How does a helical binder grip a surface where greasy loop residues lie near exposed carboxylates? This site on a thiol:disulfide interchange protein from Bythopirellula poses that problem: nonpolar side chains gain from being covered, while acidic ones need polar partners if they lose contact with water.

Target sequence: MRLALGLLLLIAIAGCQPSAKQAVYTVPNYNPEADPAVDLAMTVKRAQAENKRIILQVGGEWCQFCHRLDAFIRETPSVAEGMREGFLIMKVSYTQGQNENTEFLGQFPTVAGYPHWYVLESDGTLLHSQDTSKIQKGNSYSEDKLLAFIKKWKP

Starting minibinder, 91 residues: DEDKALLRQFKKAQRQFERFLREVEKLGYEGNPKFKKYLRKFKKYLRKAKRLIRLAEREGPQYFERIFSLLHNAQGYAEFLLDAIDEIEAQ

The predicted pose of the binder on its target:
């Protein structure tokens, strides 16, 4: 029974991700309707299979520095490669006023701003809470600080 | 083009999930609380994804990221259903 049902699910969502350049992202968007507990369960499975750590990127579509971080990673080859080699990124939506995902986020240290990074072991255990303002440079991000982060936190 | 290819992949995933749903409902395990909960959640996310896939067919790719997010959640609840089925059948 399980084997036949598992075959129906095999690679059901394979090829469904909107951009191939976002392969490091298991959850590439901030959707307030998404269930981050289920998203994390799926990300853990992939992280264990690929021997990677997990970054929970907390923010929203409203968040300018969230978009700048994504663009910086995408447009900086050394950082893009380092992130792909060591991590899977899972976006988690949070919007003040709407307060989606507060129960899920309540299991982690509180944050002062967005985006925020939680570094998790491949099994989902919290390793580090990163204030991303510490890796900023001007109105964007620092390549040197991001490379140091990657070196410190990759498995 | 890439938008049409991605829409085809969304529809393929939707059809696979619909086949999965039919087979799961035949089992008749709704008396089990875990199974009932995961089935309800799976159906919720599949229904939401189906609605947005229809909108994307008419209006374009602005829905694609939300569709993927909803299908990703449906996949997760489908995998939780498989685990619940294994537990029921092992008893």
């Amino acid at each position: 029974m399980r084997l036949a049902l598992g075959l129906l699910l095999l690679i059901a969502i394979a090829g469904c991700q909107p951009s191939a350049k976002q392969a490091v992202y298991t959850v590439p968007n901030y959707n307030p309707e998404a269930d981050p507990a289920v998203d994390l369960a799926m990300t853990v499975k992939r992280a264990q299979a690929e021997n990677k750590r997990i970054i929970l990127q907390v923010g929203g579509e409203w968040c300018q520095f969230c978009h700048r971080l994504d663009a910086f990673i995408r447009e900086t080859p050394s950082v893009a490669e380092g992130m792909r080699e060591g991590f899977l990124i899972m976006k988690v939506s949070y919007t003040q006023g709407q307060n989606e995902n507060t129960e899920f986020l309540g299991q982690f240290p509180t944050v002062a701003g967005y985006p925020h990074w939680y570094v998790l072991e491949s099994d989902g255990t919290l390793l580090h809470s990163q204030d991303t303002s510490k890796i900023q440079k001007g109105n964007s991000y620092s390549e040197d600080k991001l490379l140091a982060f990657i070196k410190k936190w990759k498995p | 083009d890439e938008d049409k290819a991605l829409l085809r992949q969304f529809k393929k995933a939707q059809r696979q999930f619909e086949r999965f749903l039919r087979e799961v409902e035949k089992l008749g395990y709704e008396g089990n609380p875990k199974f009932k909960k995961y089935l309800r959640k799976f159906k919720k996310y599949l229904r939401k994804a189906k609605r947005l896939i229809r909108l994307a067919e008419r209006e374009g790719p602005q829905y694609f990221e939300r569709i993927f997010s909803l299908l990703h959640n449906a996949q997760g609840y489908a995998e939780f259903l498989l685990d619940a089925i294994d537990e029921i059948e092992a008893q």

All structures and binding effects described here are computed, and none has been measured. Each trial edits the template, meaning the best binder so far.

## Trial 1: Positions 73 and 82

What follows from changing asparagine 73 to lysine and leucine 82 to tyrosine?

Prediction: The pair is computed to be strongly unfavorable and is dropped. On the binder's third helix, Asn73 hydrogen-bonds to target Asp39 and the Asp35 backbone, while Leu82 rests against target Arg2, Leu5 and Leu9. The variant cannot be placed reliably, and neither edit can be singled out.

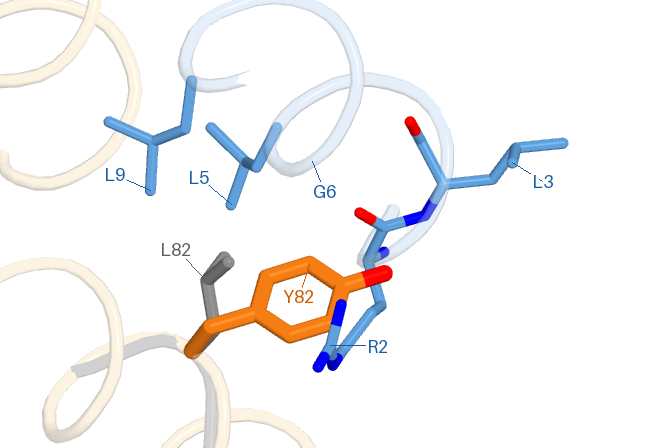
Leucine 82 (gray) to tyrosine (orange), overlaid on the template's pose, with target Arg2, Leu5 and Leu9 in blue. The close-ups each come from a single predicted structure, whose polar contacts are dashed; a bond that most other predictions lack is treated as absent in the text.

## Trial 2: Positions 12 and 68

What about lysine 12 to arginine with phenylalanine 68 to histidine?

Prediction: This variant is predicted to bind more tightly and becomes the template. Position 12 makes no lasting contact either way. On the third helix, the smaller, more polar His68 keeps target Cys16 and Gln17 but releases Pro18 and Pro28. Binder Lys41 gains a salt bridge to target Glu103, and binder Asn73 a hydrogen bond to the target's Glu33 backbone, which may outweigh contacts lost along the first helix.

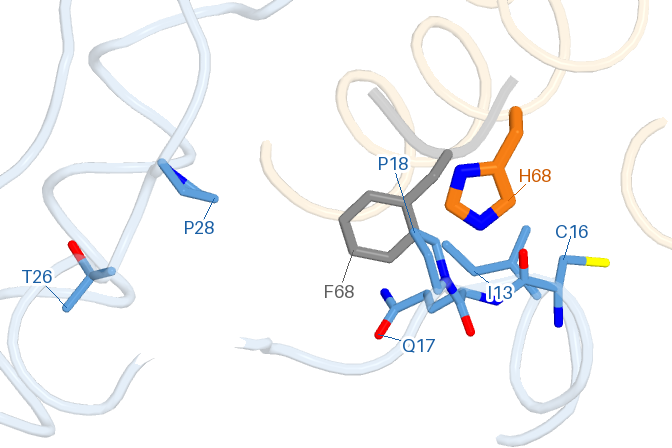
Phenylalanine 68 to histidine, with target Cys16, Gln17, Pro18 and Pro28.

## Trial 3: Position 37

Does changing lysine 37 to tyrosine matter?

Prediction: The edit is predicted to be tolerated, without gain, so the template stands. This second-helix residue trades its salt bridge with target Glu103 for a hydrogen bond. A new bridge from binder Lys41 to target Asp35 may compensate.

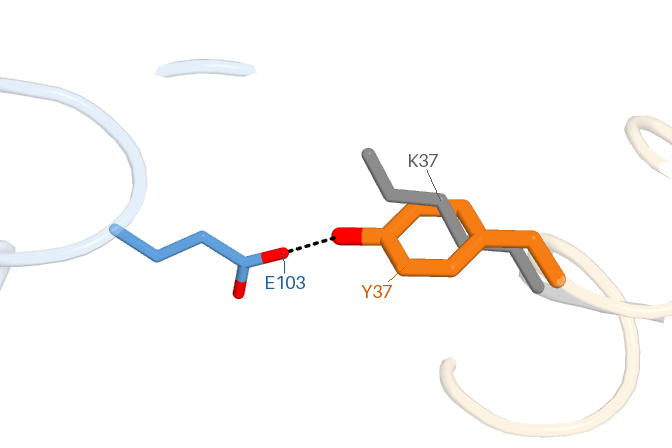
Lysine 37 to tyrosine, with target Glu103.

## Trial 4: Position 82

How does leucine 82 to methionine fare?

Prediction: Much weaker binding is predicted, and leucine stays. Methionine keeps contact with target Leu5 and Leu9 and adds Gly6, so the contacts do not explain the loss.

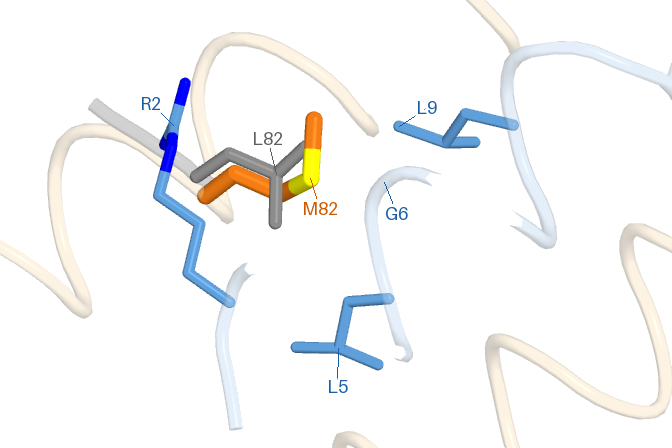
Leucine 82 to methionine, with target Leu5, Gly6 and Leu9.

## Trial 5: Position 85

What does isoleucine 85 to lysine do?

Prediction: It is computed to be favorable and joins the template. Near the end of the third helix, isoleucine only grazes target Leu5, whereas lysine lies against it. Its long hydrocarbon stem may supply packing while its charge stays in water.

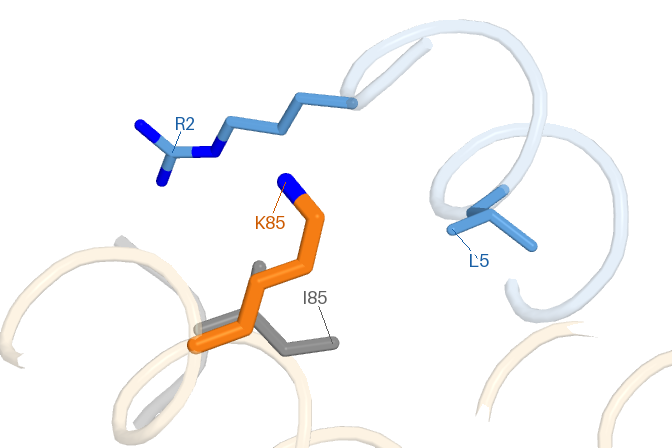
Isoleucine 85 to lysine, with target Arg2 and Leu5.

## Trial 6: Positions 17 and 73

What comes of phenylalanine 17 to glutamate plus asparagine 73 to methionine?

Prediction: Together they are predicted to be severely damaging and are discarded. In the template, first-helix Phe17 covers target Leu9 and Ala12, and Asn73 hydrogen-bonds to the target backbone at Glu33 and Asp35. No dependable arrangement emerges for the variant, perhaps because methionine cannot make those bonds.

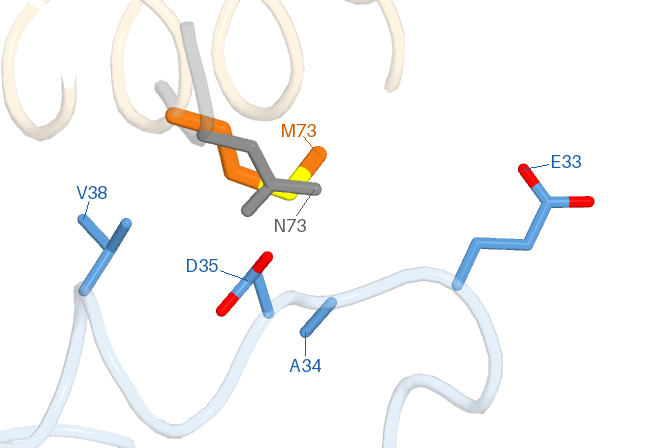
Asparagine 73 to methionine, with target Glu33, Ala34 and Asp35.

## Trial 7: Positions 71 and 79

How do leucine 71 to phenylalanine and glutamate 79 to tryptophan affect binding?

Prediction: The computed effect is neutral, leaving the template as it is. Binder Leu71 touches target Ile13, and binder Glu79 brushes target Leu9 and Lys45. Neither new ring finds a steady partner, so the added bulk appears to buy nothing.

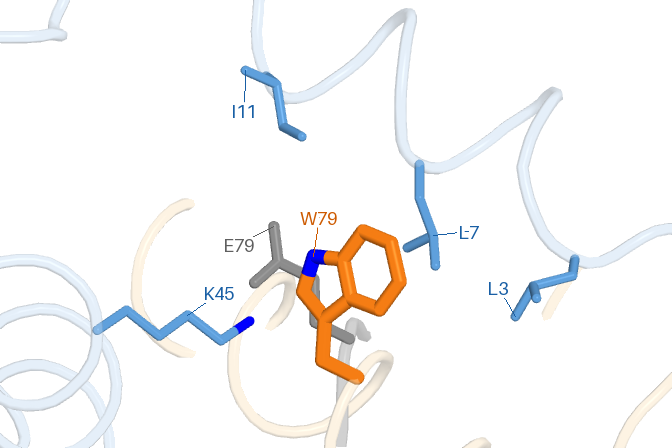
Glutamate 79 to tryptophan, with target Leu3, Leu7, Ile11 and Lys45.

## Trial 8: Positions 66 and 73

What happens with arginine 66 to histidine and asparagine 73 to tyrosine?

Prediction: The variant is predicted to bind far more weakly and is set aside. Position 66 loses its salt bridge to target Glu33. Tyr73 hydrogen-bonds to target Asp39 and the Asp35 backbone but no longer to the Glu33 backbone, and the binder shifts. Either edit could be responsible.

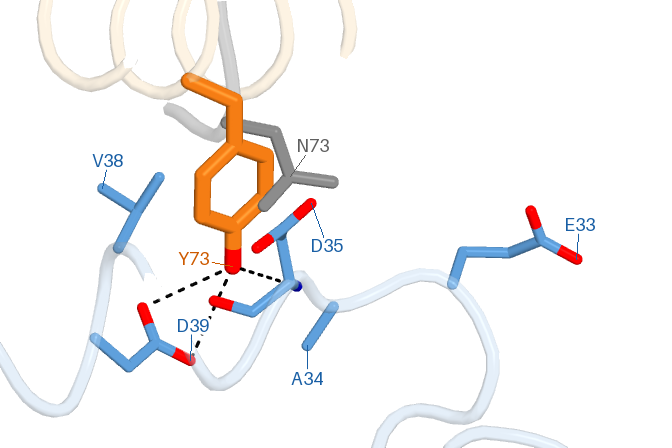
Asparagine 73 to tyrosine, with target Glu33, Asp35, Val38 and Asp39.

## Trial 9: Position 76

What is the effect of glycine 76 to tryptophan?

Prediction: This edit is computed to be highly unfavorable, so glycine remains. Gly76, midway along the third helix, just reaches target Val38. Tryptophan meets target Val38, Ala41, Met42 and Lys45, but the binder moves and its first helix loses contacts with target Leu5, Leu9 and Ile11. The ring probably acts as a wedge.

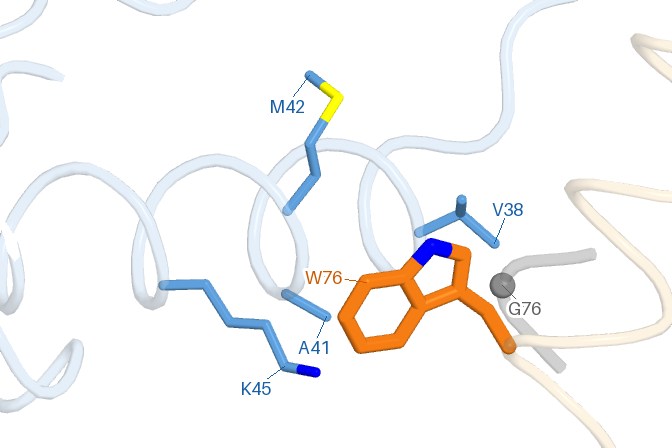
Glycine 76 to tryptophan, with target Val38, Ala41, Met42 and Lys45.

## Trial 10: Positions 9 and 69

How does the binder respond to glutamine 9 to tyrosine and serine 69 to tyrosine?

Prediction: The combination is predicted to be very damaging and is not kept. Position 9 only skims the target before and after. On the third helix, Ser69 hydrogen-bonds to target Asn31, while Tyr69 merely leans on target Asn31 and Ile13. The lost bond and an accompanying shift of the binder may both contribute.

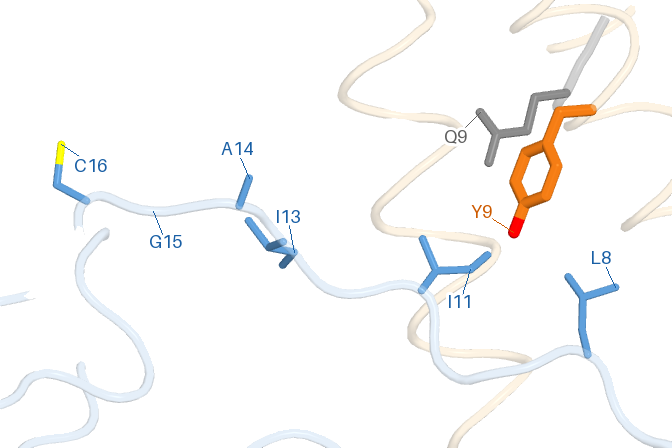
Glutamine 9 to tyrosine, with target Leu8, Ile11, Ala14 and Gly15.

## Trial 11: Position 68

Where does histidine 68 to tyrosine lead?

Prediction: Binding is predicted to be far weaker, and histidine is retained. Tyrosine reaches beyond target Cys16 to Gln17, Pro18 and Pro28, as the original phenylalanine does. Meanwhile binder Lys37 and Lys41 lose their bridges to target Glu103, and binder Tyr45 its hydrogen bond to target Asp35. The larger ring seems to gain loop packing at the expense of more valuable polar contacts.

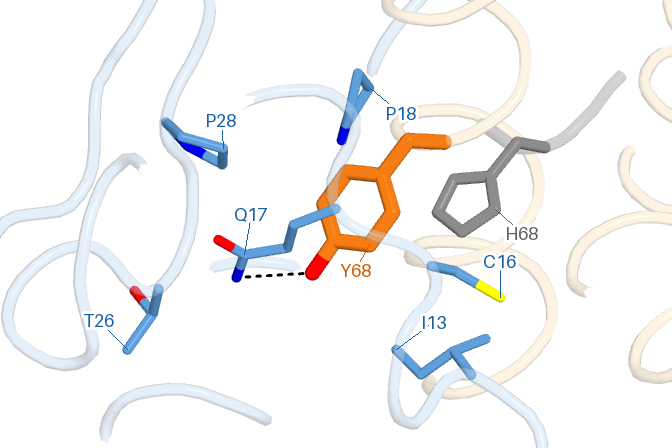
Histidine 68 to tyrosine, with target Cys16, Gln17, Pro18 and Pro28.

## Trial 12: Position 72

What about histidine 72 to tryptophan?

Prediction: The swap is computed to be strongly unfavorable and is dropped. On the third helix, His72 hydrogen-bonds to target Asp39 and touches target Met42. The variant has no trustworthy placement, suggesting that the larger indole cannot reproduce this fit.

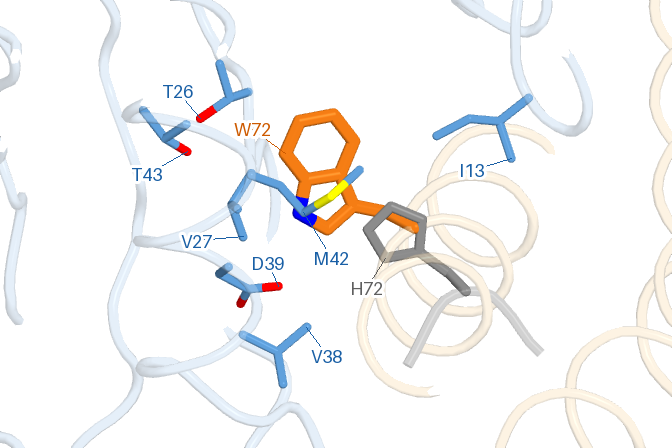
Histidine 72 to tryptophan, with target Val38, Asp39 and Met42.

## Trial 13: Positions 73 and 76

What results from asparagine 73 to leucine with glycine 76 to phenylalanine?

Prediction: A large loss of binding is predicted, so the template holds. The variant's position is uncertain. Leucine cannot replace the asparagine's bonds to the target backbone, and phenylalanine may crowd target Val38.

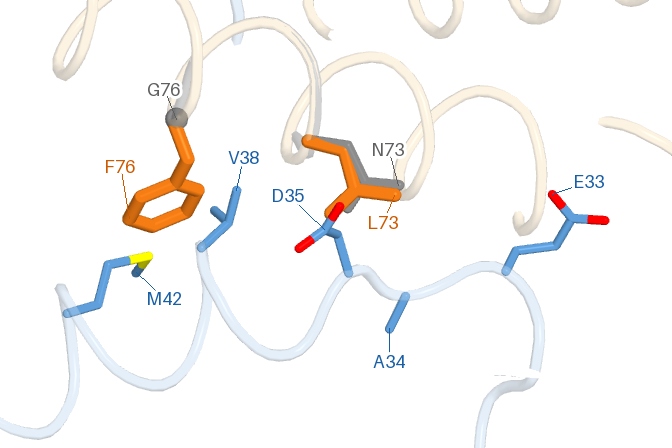
Asparagine 73 to leucine and glycine 76 to phenylalanine, overlaid on the template's pose, with target Glu33, Asp35 and Val38.

## Trial 14: Position 17

Does phenylalanine 17 to leucine make a difference?

Prediction: Leucine is predicted to be tolerated, though it is not adopted. The ring's contacts with target Leu9 and Ala12 dwindle to a light touch on Leu9, which suggests that this packing contributes little.

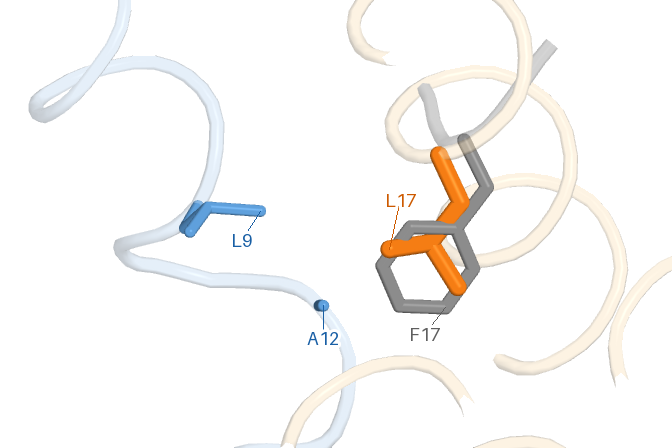
Phenylalanine 17 to leucine, with target Leu9 and Ala12.

## Trial 15: Positions 73 and 77

How do asparagine 73 to glutamine and tyrosine 77 to leucine fare?

Prediction: They are computed to be very unfavorable together, and neither is kept. The model cannot settle on a placement. Glutamine may carry its amide too far to bond with the target backbone, while leucine lacks the hydroxyl that Tyr77 offers target Asp35 and the ring it lays against target Val38.

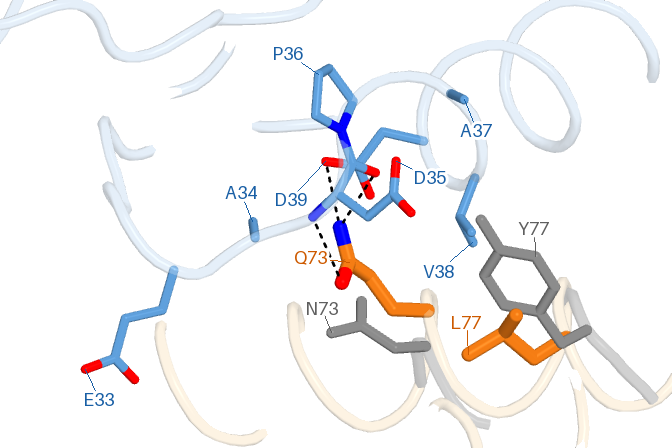
Asparagine 73 to glutamine and tyrosine 77 to leucine, with target Glu33, Asp35 and Val38.

## Trial 16: Position 17

What does phenylalanine 17 to serine do?

Prediction: Computed binding is about the same, and the template is unchanged. Serine gives up target Leu9 and Ala12 for a glancing contact with Leu7, and the binder shifts. Again, the ring appears dispensable.

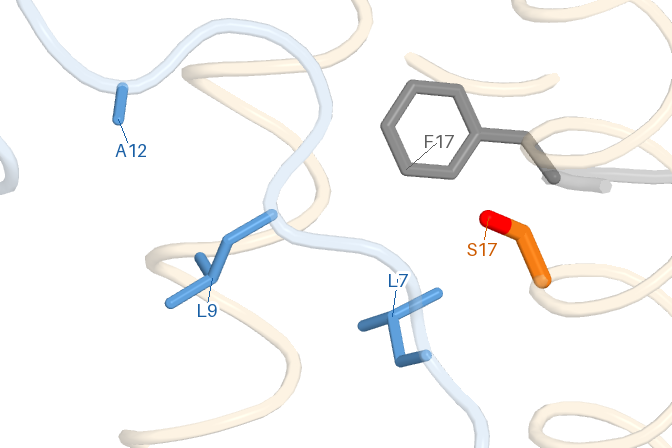
Phenylalanine 17 to serine, with target Leu7, Leu9 and Ala12.

## Trial 17: Positions 55 and 69

What follows from leucine 55 to lysine and serine 69 to threonine?

Prediction: The pair is predicted to be advantageous and enters the template. Position 55, on the second helix, has no steady target partner in either form. Thr69 keeps the hydrogen bond to target Asn31 and adds packing against target Glu33 and Ala34. Its extra methyl group plausibly helps, although the edits are not tested separately.

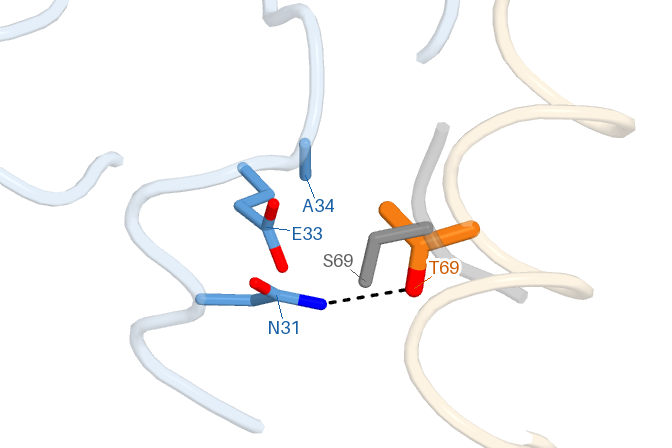
Serine 69 to threonine, with target Asn31, Glu33 and Ala34.

## Trial 18: Positions 68 and 89

What comes of histidine 68 to phenylalanine with glutamate 89 to tyrosine?

Prediction: The variant is predicted to bind more weakly and is set aside. Position 89 forms no lasting contact either way. His68 lightly touches target Ile13 and Gln17, whereas Phe68 settles against target Ile11 and Ile13 as the binder shifts. A greasier ring may draw it into a poorer position.

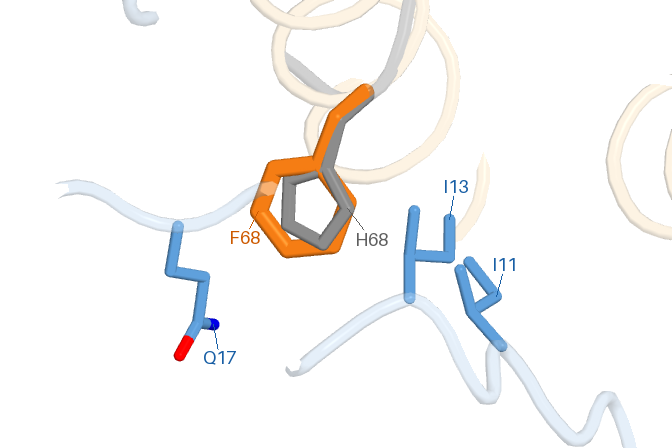
Histidine 68 to phenylalanine, with target Ile11, Ile13 and Gln17.

## What this target wants

The best design carries lysine 12 to arginine, leucine 55 to lysine, phenylalanine 68 to histidine, serine 69 to threonine and isoleucine 85 to lysine. It is predicted to bind far more tightly than the start, through a confidently modelled interface.

Final sequence: DEDKALLRQFKRAQRQFERFLREVEKLGYEGNPKFKKYLRKFKKYLRKAKRLIRKAEREGPQYFERIHTLLHNAQGYAEFLLDAKDEIEAQ

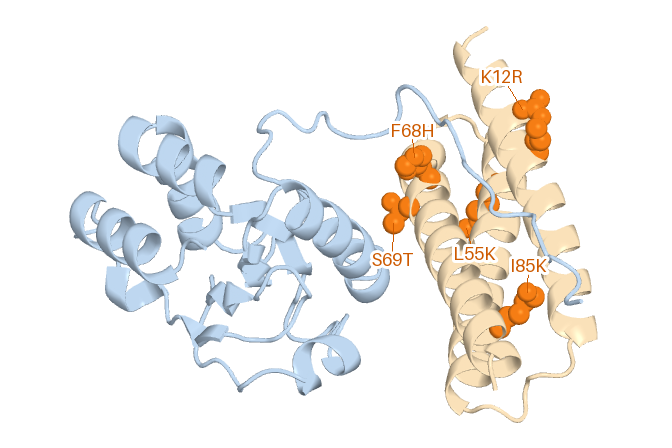
The final complex, with the target pale blue, the binder pale orange and side chains that differ from the start as orange spheres.

The predictions favor closely fitted polar groups on the binder's third helix: arginine at 66 for target Glu33, a small hydroxyl side chain at 69 for target Asn31, histidine at 72 for target Asp39, asparagine at 73 for the target backbone, and tyrosine at 77 for target Asp35. From the second helix, Lys37 and Lys41 pair with target Glu103, and Tyr45 bonds to target Asp35.

Binder Phe80 supplies nonpolar cover for target Ala37, Val38 and Ala41. Elsewhere on the binder, the predictions prefer histidine at 68, glycine at 76, leucine at 82 and lysine at 85, while position 17 accepts leucine or serine.

They argue against larger aromatic rings at binder positions 68, 69, 72 and 76, even where these add contacts. Every variant replacing Asn73 also fares much worse, although each carries a second edit. On this surface, preserving hydrogen bonds and salt bridges appears to matter more than adding hydrophobic bulk.